The starting design is an antibody Fv modelled against a GntR family transcriptional regulator. It sits on a mostly helical surface, with all three heavy-chain CDRs and the first and third light-chain CDRs making contact.

Target sequence: MNTQLSIDLSSPIPPFEQIRSQLASMISIGALSPGARLSPVRALAADLGVATGTVARAYKELEAAGLVESRRRSGTVVRASSSNSTSSAAAQREVSEAIEELLLSSRRAGFGSETILALLRARLQQEKWQ

Starting design: VH: QVQLQQSGPRLVRPSQTLSLTCAISGDSISKRYYAWSWIRQSPSRGLEWLGRTWYSDGSFNDYAVSVKSRITVNPDTSRNQFTLQLNSVTPEDTALYYCARSDFERDHFYFDYWGQGTLVTVSS VL: QSALTQPASVSGSPGQSITISCTGTSSDNVDIDDVSWYQQHPDKAPKVLLYDVSKRPSGVSSRFSGSKSGNTASLTISGLQAEDQADYHCSSFTEEGLDVFGGGTKLTVL

The predicted pose of the binder on its target:
């Protein structure tokens, strides 16, 4: 319903992947809960200023990953998690709280969004995060 | 640069399976940013998109509703090609068949490279 | 029957401008905002002229322009030349993101 996606057409990351990864992240951290309806493909495409095929591809890849499912006349909805693919609600809240703490600490340090992302990416690579 | 080279039989009997292959050079079918389609053309129906495949974490497909029950498009990453299989053909499947690439790297949604075309006749 | 309707033929004289229409059929099946246009000479594969209604890929003449109004997209060819004689196809996506083509338009240069 009120999903806010940010698309950067100057990024080397293709628009469909930007859409896919942002939605996947929102599902993973519980910002989009099971049963939530995603915007219709055409509506989101209009909102983002991208082609309908771009959004359709992102949704198809999310469905293949088991994160959403297509329902006749109901559109695309977030799937209920399997036992091995999602965290508990408490764990999700804990992650959300840690992100807020990261943002507060970063603001005190004068870090911009690109610096925060770069640091996180480097740490994940260092840890060989799966 | 990118070239798409088609191959396959030009005569198929009704009720059989139409099989075509599109070999890719100058690019890789496993690149995530592209999709690879089959499109056919007949005098009575014009251009008709049949389906596509793309590779990401595994292979994906979209198929036109009109042929969804009969069509399979398969990538072959080891040979850098993709195939069309259309089951249970009738004379209405007689057409000039093309393979084509579309580019999802940017918000550009058109078929930028096409194969040479293969005229397939379905007849007894 | 195509979800996109084009006139079967159009004609014009050298130097003139002509317009080819591509109209989405009723009931919200096709998004006119995503229209692409292709030129096809005899015995050749189609070649893209425009995408996203009005954008030209590199190398396409500025004589080709596109616009839309309501549920109709238009291709305009200005300064018509003999080599413009060809078939012209529009394409777009369904609501579900599947490709569709118009029926095609044969352009005759008189």
């Amino acid at each position: 319903m009120n999903t806010q996606l940010s698309i950067d057409l100057s990024s080397p990351i293709p628009p469909f992947e930007q859409i896919r990864s942002q939605l996947a992240s929102m599902i993973s951290i519980g910002a989009l809960s099971p049963g939530a309806r995603l915007s219709p493909v055409r509506a989101l495409a209009a909102d983002l200023g991208v082609a309908t095929g771009t959004v359709a591809r992102a949704y198809k890849e999310l469905e293949a990953a088991g994160l959403v499912e297509s329902r006749r006349r109901s559109g695309t909805v977030v799937r209920a998690s399997s036992s091995n693919s999602t965290s508990s609600a408490a764990a999700q809240r804990e992650v959300s709280e840690a992100i807020e703490e990261l943002l507060l600490s970063s603001r005190r340090a004068g870090f911009g969004s690109e610096t925060i992302l770069a640091l996180l990416r480097a740490r994940l690579q260092q840890e060989k995060w799966q | 640069q990118v070239q798409l080279q088609q191959s396959g039989p030009r005569l198929v009997r009704p009720s059989q399976t139409l099989s075509l292959t599109c070999a890719i050079s100058g690019d890789s079918i496993s690149k995530r940013y592209y999709a690879w389609s089959w499109i056919r053309q007949s005098p009575s129906r014009g251009l008709e998109w049949l389906g596509r495949t793309w590779y990401s974490d595994g292979s994906f497909n979209d198929y036109a509703v009109s042929v969804k029950s009969r069509i399979t498009v398969n990538p072959d990453t080891s040979r850098n090609q993709f195939t069309l299989q259309l089951n249970s053909v009738t004379p209405e499947d007689t057409a000039l068949y093309y393979c084509a690439r579309s580019d999802f790297e940017r918000d550009h949604f058109y078929f930028d490279y096409w194969g040479q075309g293969t005229l397939v006749t379905v007849s007894s | 029957q195509s979800a996109l309707t084009q006139p079967a033929s159009v004609s014009g004289s050298p130097g003139q401008s002509i317009t080819i229409s591509c109209t989405g059929t009723s009931s919200d099946n096709v998004d006119i905002d995503d229209v692409s246009w292709y030129q096809q000479h005899p015995d050749k594969a189609p070649k893209v002229l425009l995408y996203d209604v009005s954008k030209r890929p590199s190398g396409v003449s500025s004589r080709f322009s596109g616009s839309k109004s309501g549920n109709t997209a238009s291709l305009t060819i200005s300064g018509l030349q003999a080599e413009d004689q060809a078939d012209y196809h529009c394409s777009s996506f369904t609501e579900e993101g599947l490709d569709v083509f118009g029926g095609g338009t044969k352009l005759t240069v008189l």

Every structure and binding effect here is computed rather than measured. Binder residues carry H: or L: for the heavy or light chain, target residues have no prefix, and numbering runs sequentially along each chain.

H:Arg32 and H:Tyr33 lie against Phe16, while CDR-H2 covers the helix from Arg57 to Ala64. CDR-H3 reaches the loop at Val50 and Ala51, and the light chain meets Arg42 and the stretch around Thr52.

Should asparagine go in place of L:Gly97, predicted recognition of the target stays about the same. This CDR-L3 glycine only grazes Thr52 and Ala56. Asparagine rests against Ala56, but L:Phe93 comes away from Thr52 and Gly53, so gain and loss may cancel. The starting design remains the running best.

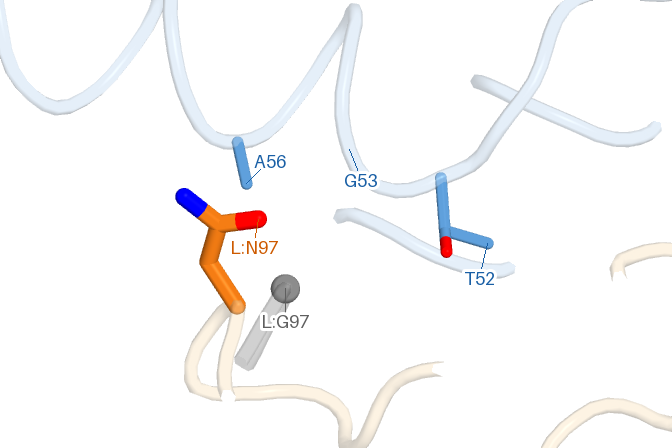
Asparagine in place of L:Gly97 near Thr52, Gly53 and Ala56, with the old side chain gray, the new one orange and target residues blue. Here and below, any dashes link polar atoms that lie close in one sampled model; a bond that most other predictions lack is treated as absent in the text.

With histidine in place of H:Tyr55, predicted affinity falls below that of the running best. The CDR-H2 tyrosine makes only glancing contact with Arg57, and the variant cannot be placed reliably, so the contacts do not explain the drop. Tyrosine stays.

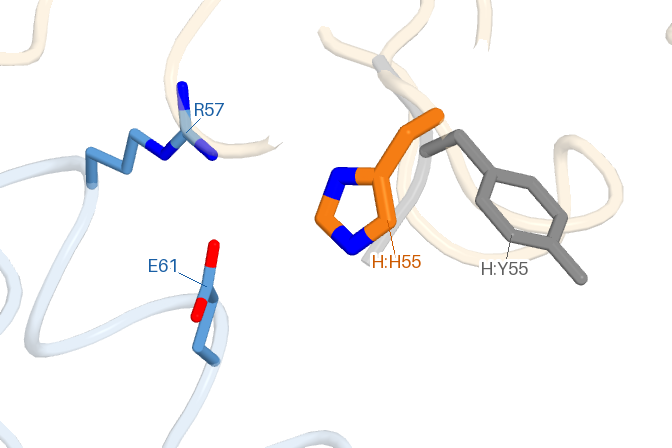
Histidine in place of H:Tyr55, overlaid on the earlier pose, with Arg57 and Glu61.

Given threonine in place of H:Asp107, the binder is expected to bind more readily. The CDR-H3 aspartate lies against Val50 and hydrogen-bonds to Thr54 and the Ala51 backbone. Threonine touches both Pro15 and Val50, bonding to Ala51 and Thr54 through its own backbone. H:His108 also settles onto Val50 and Ala51, although L:Glu95 stops leaning on Arg42. A neutral side chain with a methyl group plausibly suits this rather nonpolar patch better than a carboxylate. This variant becomes the running best.

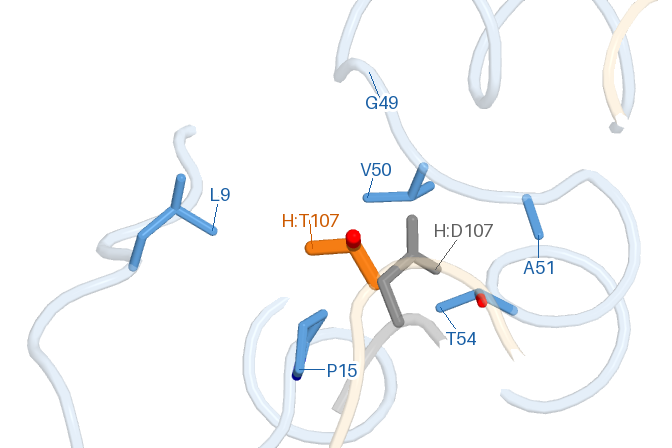
Threonine in place of H:Asp107, with Pro15, Val50, Ala51 and Thr54.

Valine in place of L:Asp31 is predicted to be favorable for binding. In the running best, this CDR-L1 aspartate touches Arg42 and forms a salt bridge with it. Valine keeps the packing and adds a backbone hydrogen bond, while L:Asp33 takes over the salt bridge. L:Glu95 returns to Arg42, and L:Asp34 eases off Ala51. The benefit may come from giving the arginine a nonpolar neighbor while still pairing its charge. The change is carried forward.

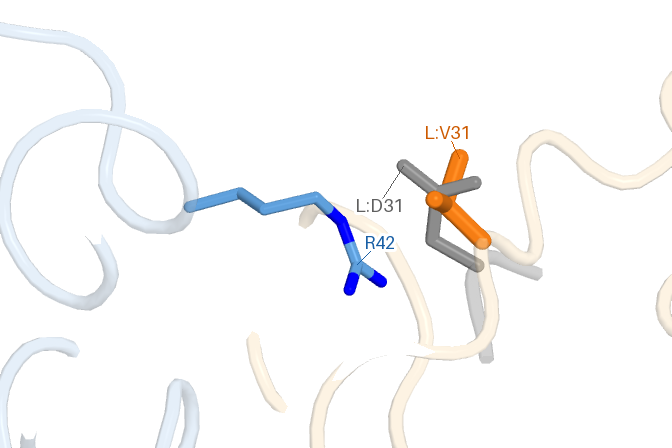
Valine in place of L:Asp31, beside Arg42.

With aspartate back in place of H:Thr107, the modelled grip on the target is much looser. Aspartate still hydrogen-bonds to Ala51 and Thr54, but the Pro15 contact goes, and H:His108 lifts off Val50 and Ala51. New hydrogen bonds from L:Asp34 to Thr52 apparently cannot compensate, which supports the idea that nonpolar packing matters here. Threonine is kept.

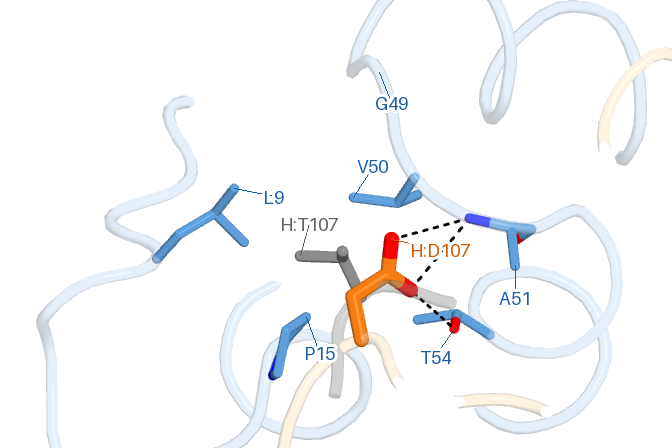
Aspartate in place of H:Thr107, with Pro15, Val50, Ala51 and Thr54.

Should leucine go in place of L:Asp34, predicted recognition deteriorates sharply. The CDR-L1 aspartate now only brushes Ala51, and the variant has no dependable pose to inspect. Aspartate hydrogen-bonds to Thr52 in several other models, so a polar group may be useful here, but that is a guess. The running best stands.

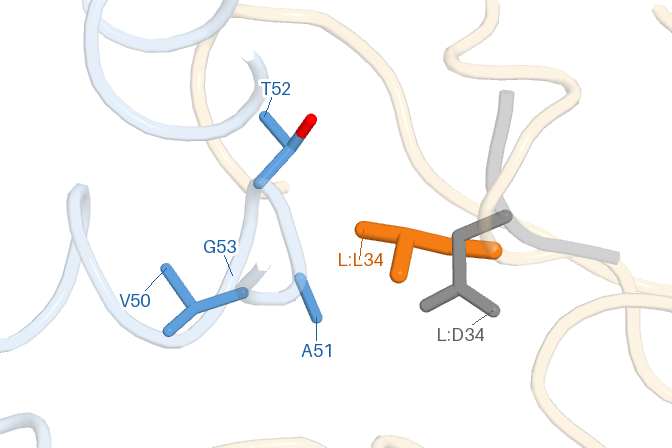
Leucine in place of L:Asp34, overlaid on the earlier pose, with Val50 through Gly53.

With tryptophan in place of L:Glu95, computed affinity is greatly diminished. The CDR-L3 glutamate lies along Arg42 and pairs with its charge. The variant's position is uncertain, but an indole cannot make that salt bridge, and its bulk may also be hard to fit. Glutamate stays.

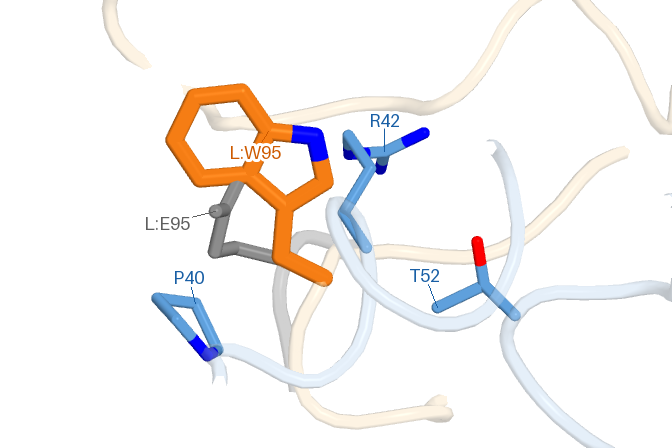
Tryptophan in place of L:Glu95, overlaid on the earlier pose, with Pro40, Arg42 and Thr52.

Given threonine in place of H:Tyr33, the binder is predicted to engage the target more readily. The CDR-H1 tyrosine covers Pro14 and Phe16, whereas threonine reaches only Pro14. Losing a contact does not explain a gain, though the ring may be dispensable with H:Arg32 and H:Phe104 also on Phe16. This is the new running best.

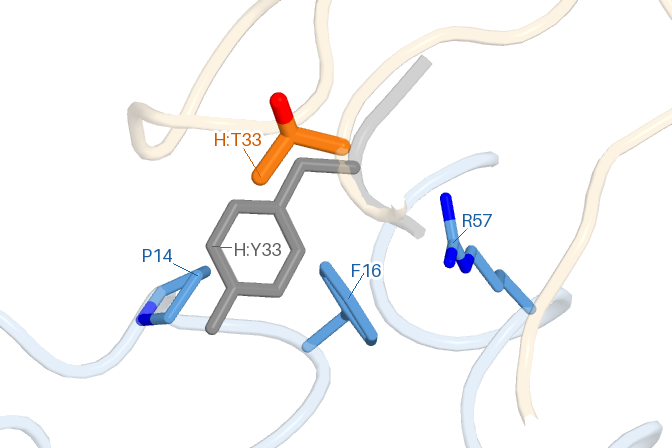
Threonine in place of H:Tyr33, with Pro14, Phe16 and Arg57.

Glycine in place of H:Arg32 is computed to be strongly unfavorable for binding. This CDR-H1 arginine rests on Phe16 and forms salt bridges with Glu17 and Glu61, despite the nearby positive charges of Arg20 and Arg57. Glycine retains only the backbone hydrogen bond to Arg57, and H:Thr107 and H:His108 lose contacts too. The arginine's packing and salt bridges seem to far outweigh any repulsion, and it is kept.

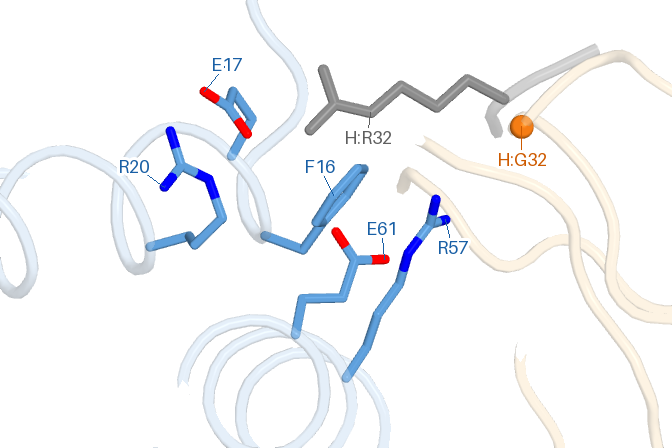
Glycine in place of H:Arg32, with Phe16, Glu17, Arg20, Arg57 and Glu61.

The variant with glutamine in place of L:Thr94 has a much looser predicted grip. The CDR-L3 threonine hydrogen-bonds to Arg42 through its backbone, while glutamine merely skims Arg42 and Thr52. Its neighbors L:Phe93 and L:Glu95 find new contacts, but H:Thr107 loses its hold on Pro15 and Thr54, and H:His108 leaves Val50. The short, branched threonine may help set the loop's shape. The change is dropped.

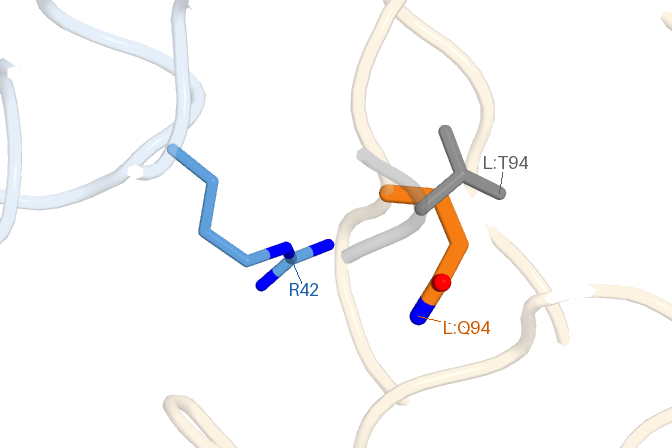
Glutamine in place of L:Thr94, beside Arg42.

In the model, asparagine in place of H:His108 leaves the binder about as sticky as before. The CDR-H3 histidine sits against Val50 and Ala51, which asparagine hardly reaches, and L:Phe93 loses Gly53. The histidine's packing therefore seems to count for little, and is probably not the main reason threonine helps next door. The running best keeps histidine.

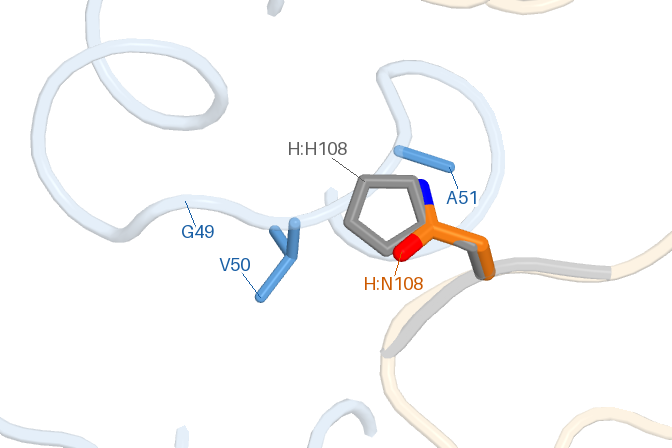
Asparagine in place of H:His108, with Gly49, Val50 and Ala51.

Should tyrosine go in place of L:Glu95, recognition is expected to deteriorate. The ring lies against Arg42 but cannot reproduce the glutamate's salt bridge. H:Thr107 also loses its backbone hydrogen bonds and H:His108 leaves Val50, though H:Phe109 gains Thr54. Both aromatics tried here fare worse, suggesting that the charge matters. Glutamate again stays.

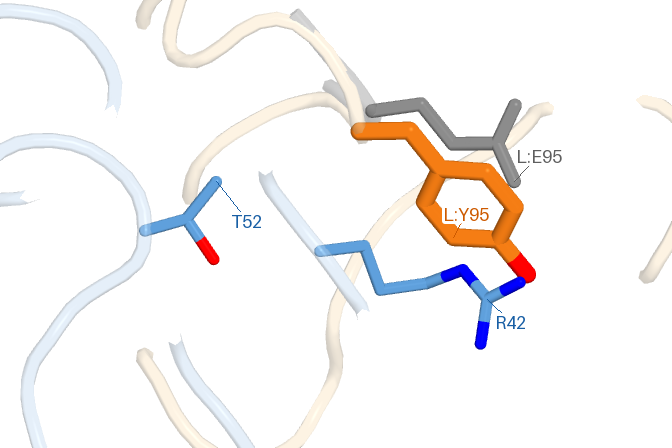
Tyrosine in place of L:Glu95, with Arg42 and Thr52.

With valine in place of H:Arg106, predicted affinity is lower than in the running best. The CDR-H3 arginine scarcely meets Pro15. Valine adds a backbone hydrogen bond to Thr54, but L:Phe93 slips off Thr52 and Gly53, so the cost may be indirect. The change is not kept.

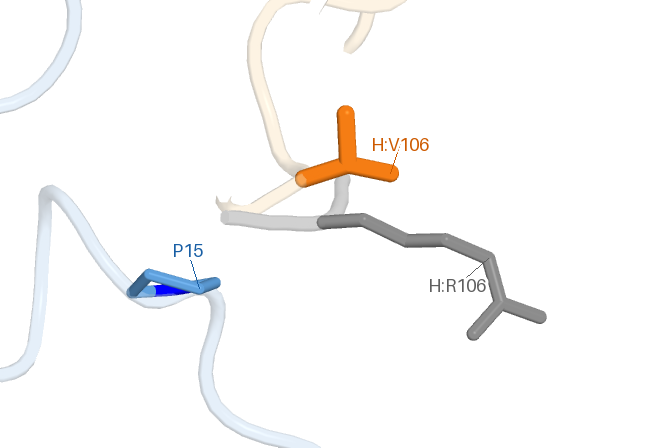
Valine in place of H:Arg106, near Pro15.

Given glycine in place of H:Arg106, the binder is expected to bind far less readily. Glycine also makes a backbone hydrogen bond to Thr54, but H:Thr107 loses its own, and H:Arg32 loses its salt bridge to Glu17. Together with the valine result, this suggests that arginine supports the loop's conformation despite its marginal contact with Pro15. It stays.

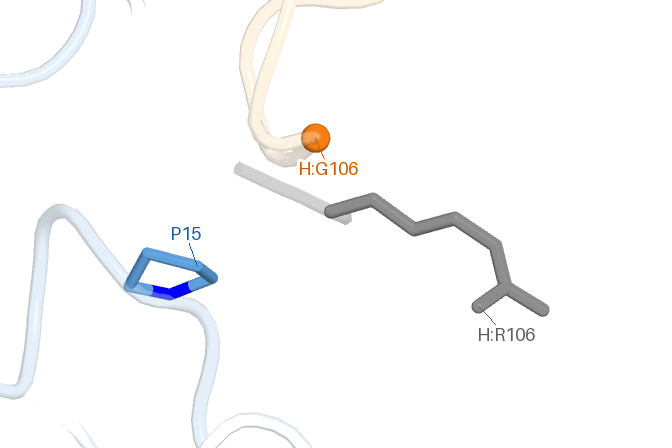
Glycine in place of H:Arg106, near Pro15.

Threonine in place of L:Gly97 is predicted to be highly unfavorable for binding. Glycine just brushes Thr52, Gly53 and Ala56, while threonine makes no consistent contact. The salt bridges from H:Arg32 to Glu17 and from L:Asp33 to Arg42 also disappear. Since asparagine is tolerated in the starting design, the trouble may be branching close to the backbone. Glycine is kept.

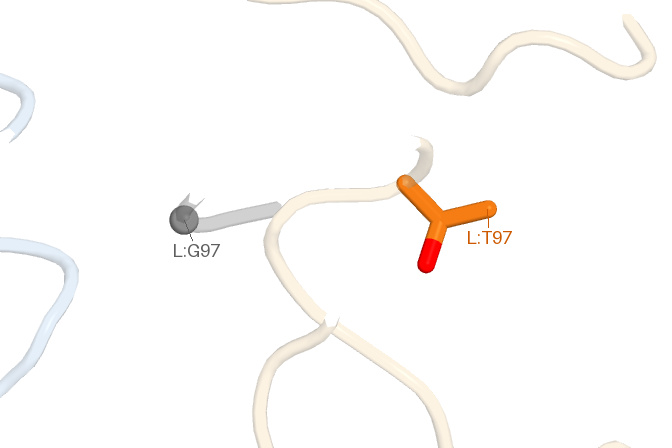
Threonine in place of L:Gly97, with the old binder overlaid on the new pose and no target residue near enough to draw.

The best design overall has threonine in place of H:Asp107, valine in place of L:Asp31 and threonine in place of H:Tyr33. It is predicted to bind far better than the start, and its interface is modelled with confidence.

Final design: VH: QVQLQQSGPRLVRPSQTLSLTCAISGDSISKRTYAWSWIRQSPSRGLEWLGRTWYSDGSFNDYAVSVKSRITVNPDTSRNQFTLQLNSVTPEDTALYYCARSDFERTHFYFDYWGQGTLVTVSS VL: QSALTQPASVSGSPGQSITISCTGTSSDNVVIDDVSWYQQHPDKAPKVLLYDVSKRPSGVSSRFSGSKSGNTASLTISGLQAEDQADYHCSSFTEEGLDVFGGGTKLTVL

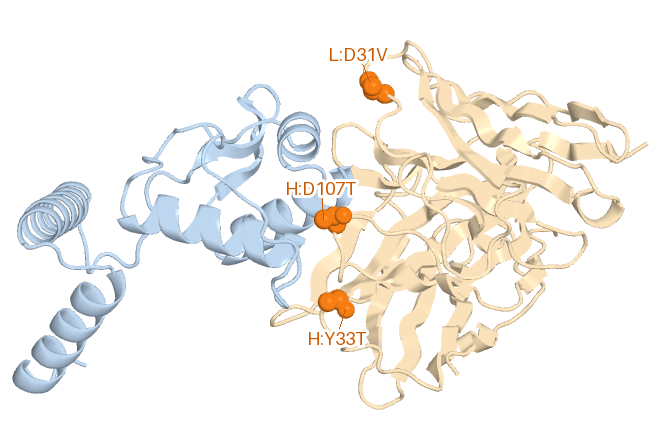
The final complex, with the target pale blue, the binder pale orange and the side chains that differ from the start as orange spheres.

For this target, the predictions favor matched charges on either side of a nonpolar patch. H:Arg32 pairs with Glu17 and Glu61, while the acidic L:Asp33 and L:Glu95 meet Arg42 alongside the nonpolar L:Val31. Small, neutral side chains are preferred at H:Thr107, against Pro15 and Val50, and at H:Thr33, against Pro14. The aromatics H:Trp54, H:Phe60, H:Phe104, H:Phe109 and L:Phe93 supply further packing, and H:Asp62 pairs with Lys60, though no variant tests these.

The predictions argue against an acid facing Val50, an aromatic in place of L:Glu95, or stripping the side chain from H:Arg32. They also favor keeping H:Tyr55, H:Arg106, L:Asp34 and L:Thr94, and avoiding threonine in place of L:Gly97, even though these positions offer the target little side-chain contact.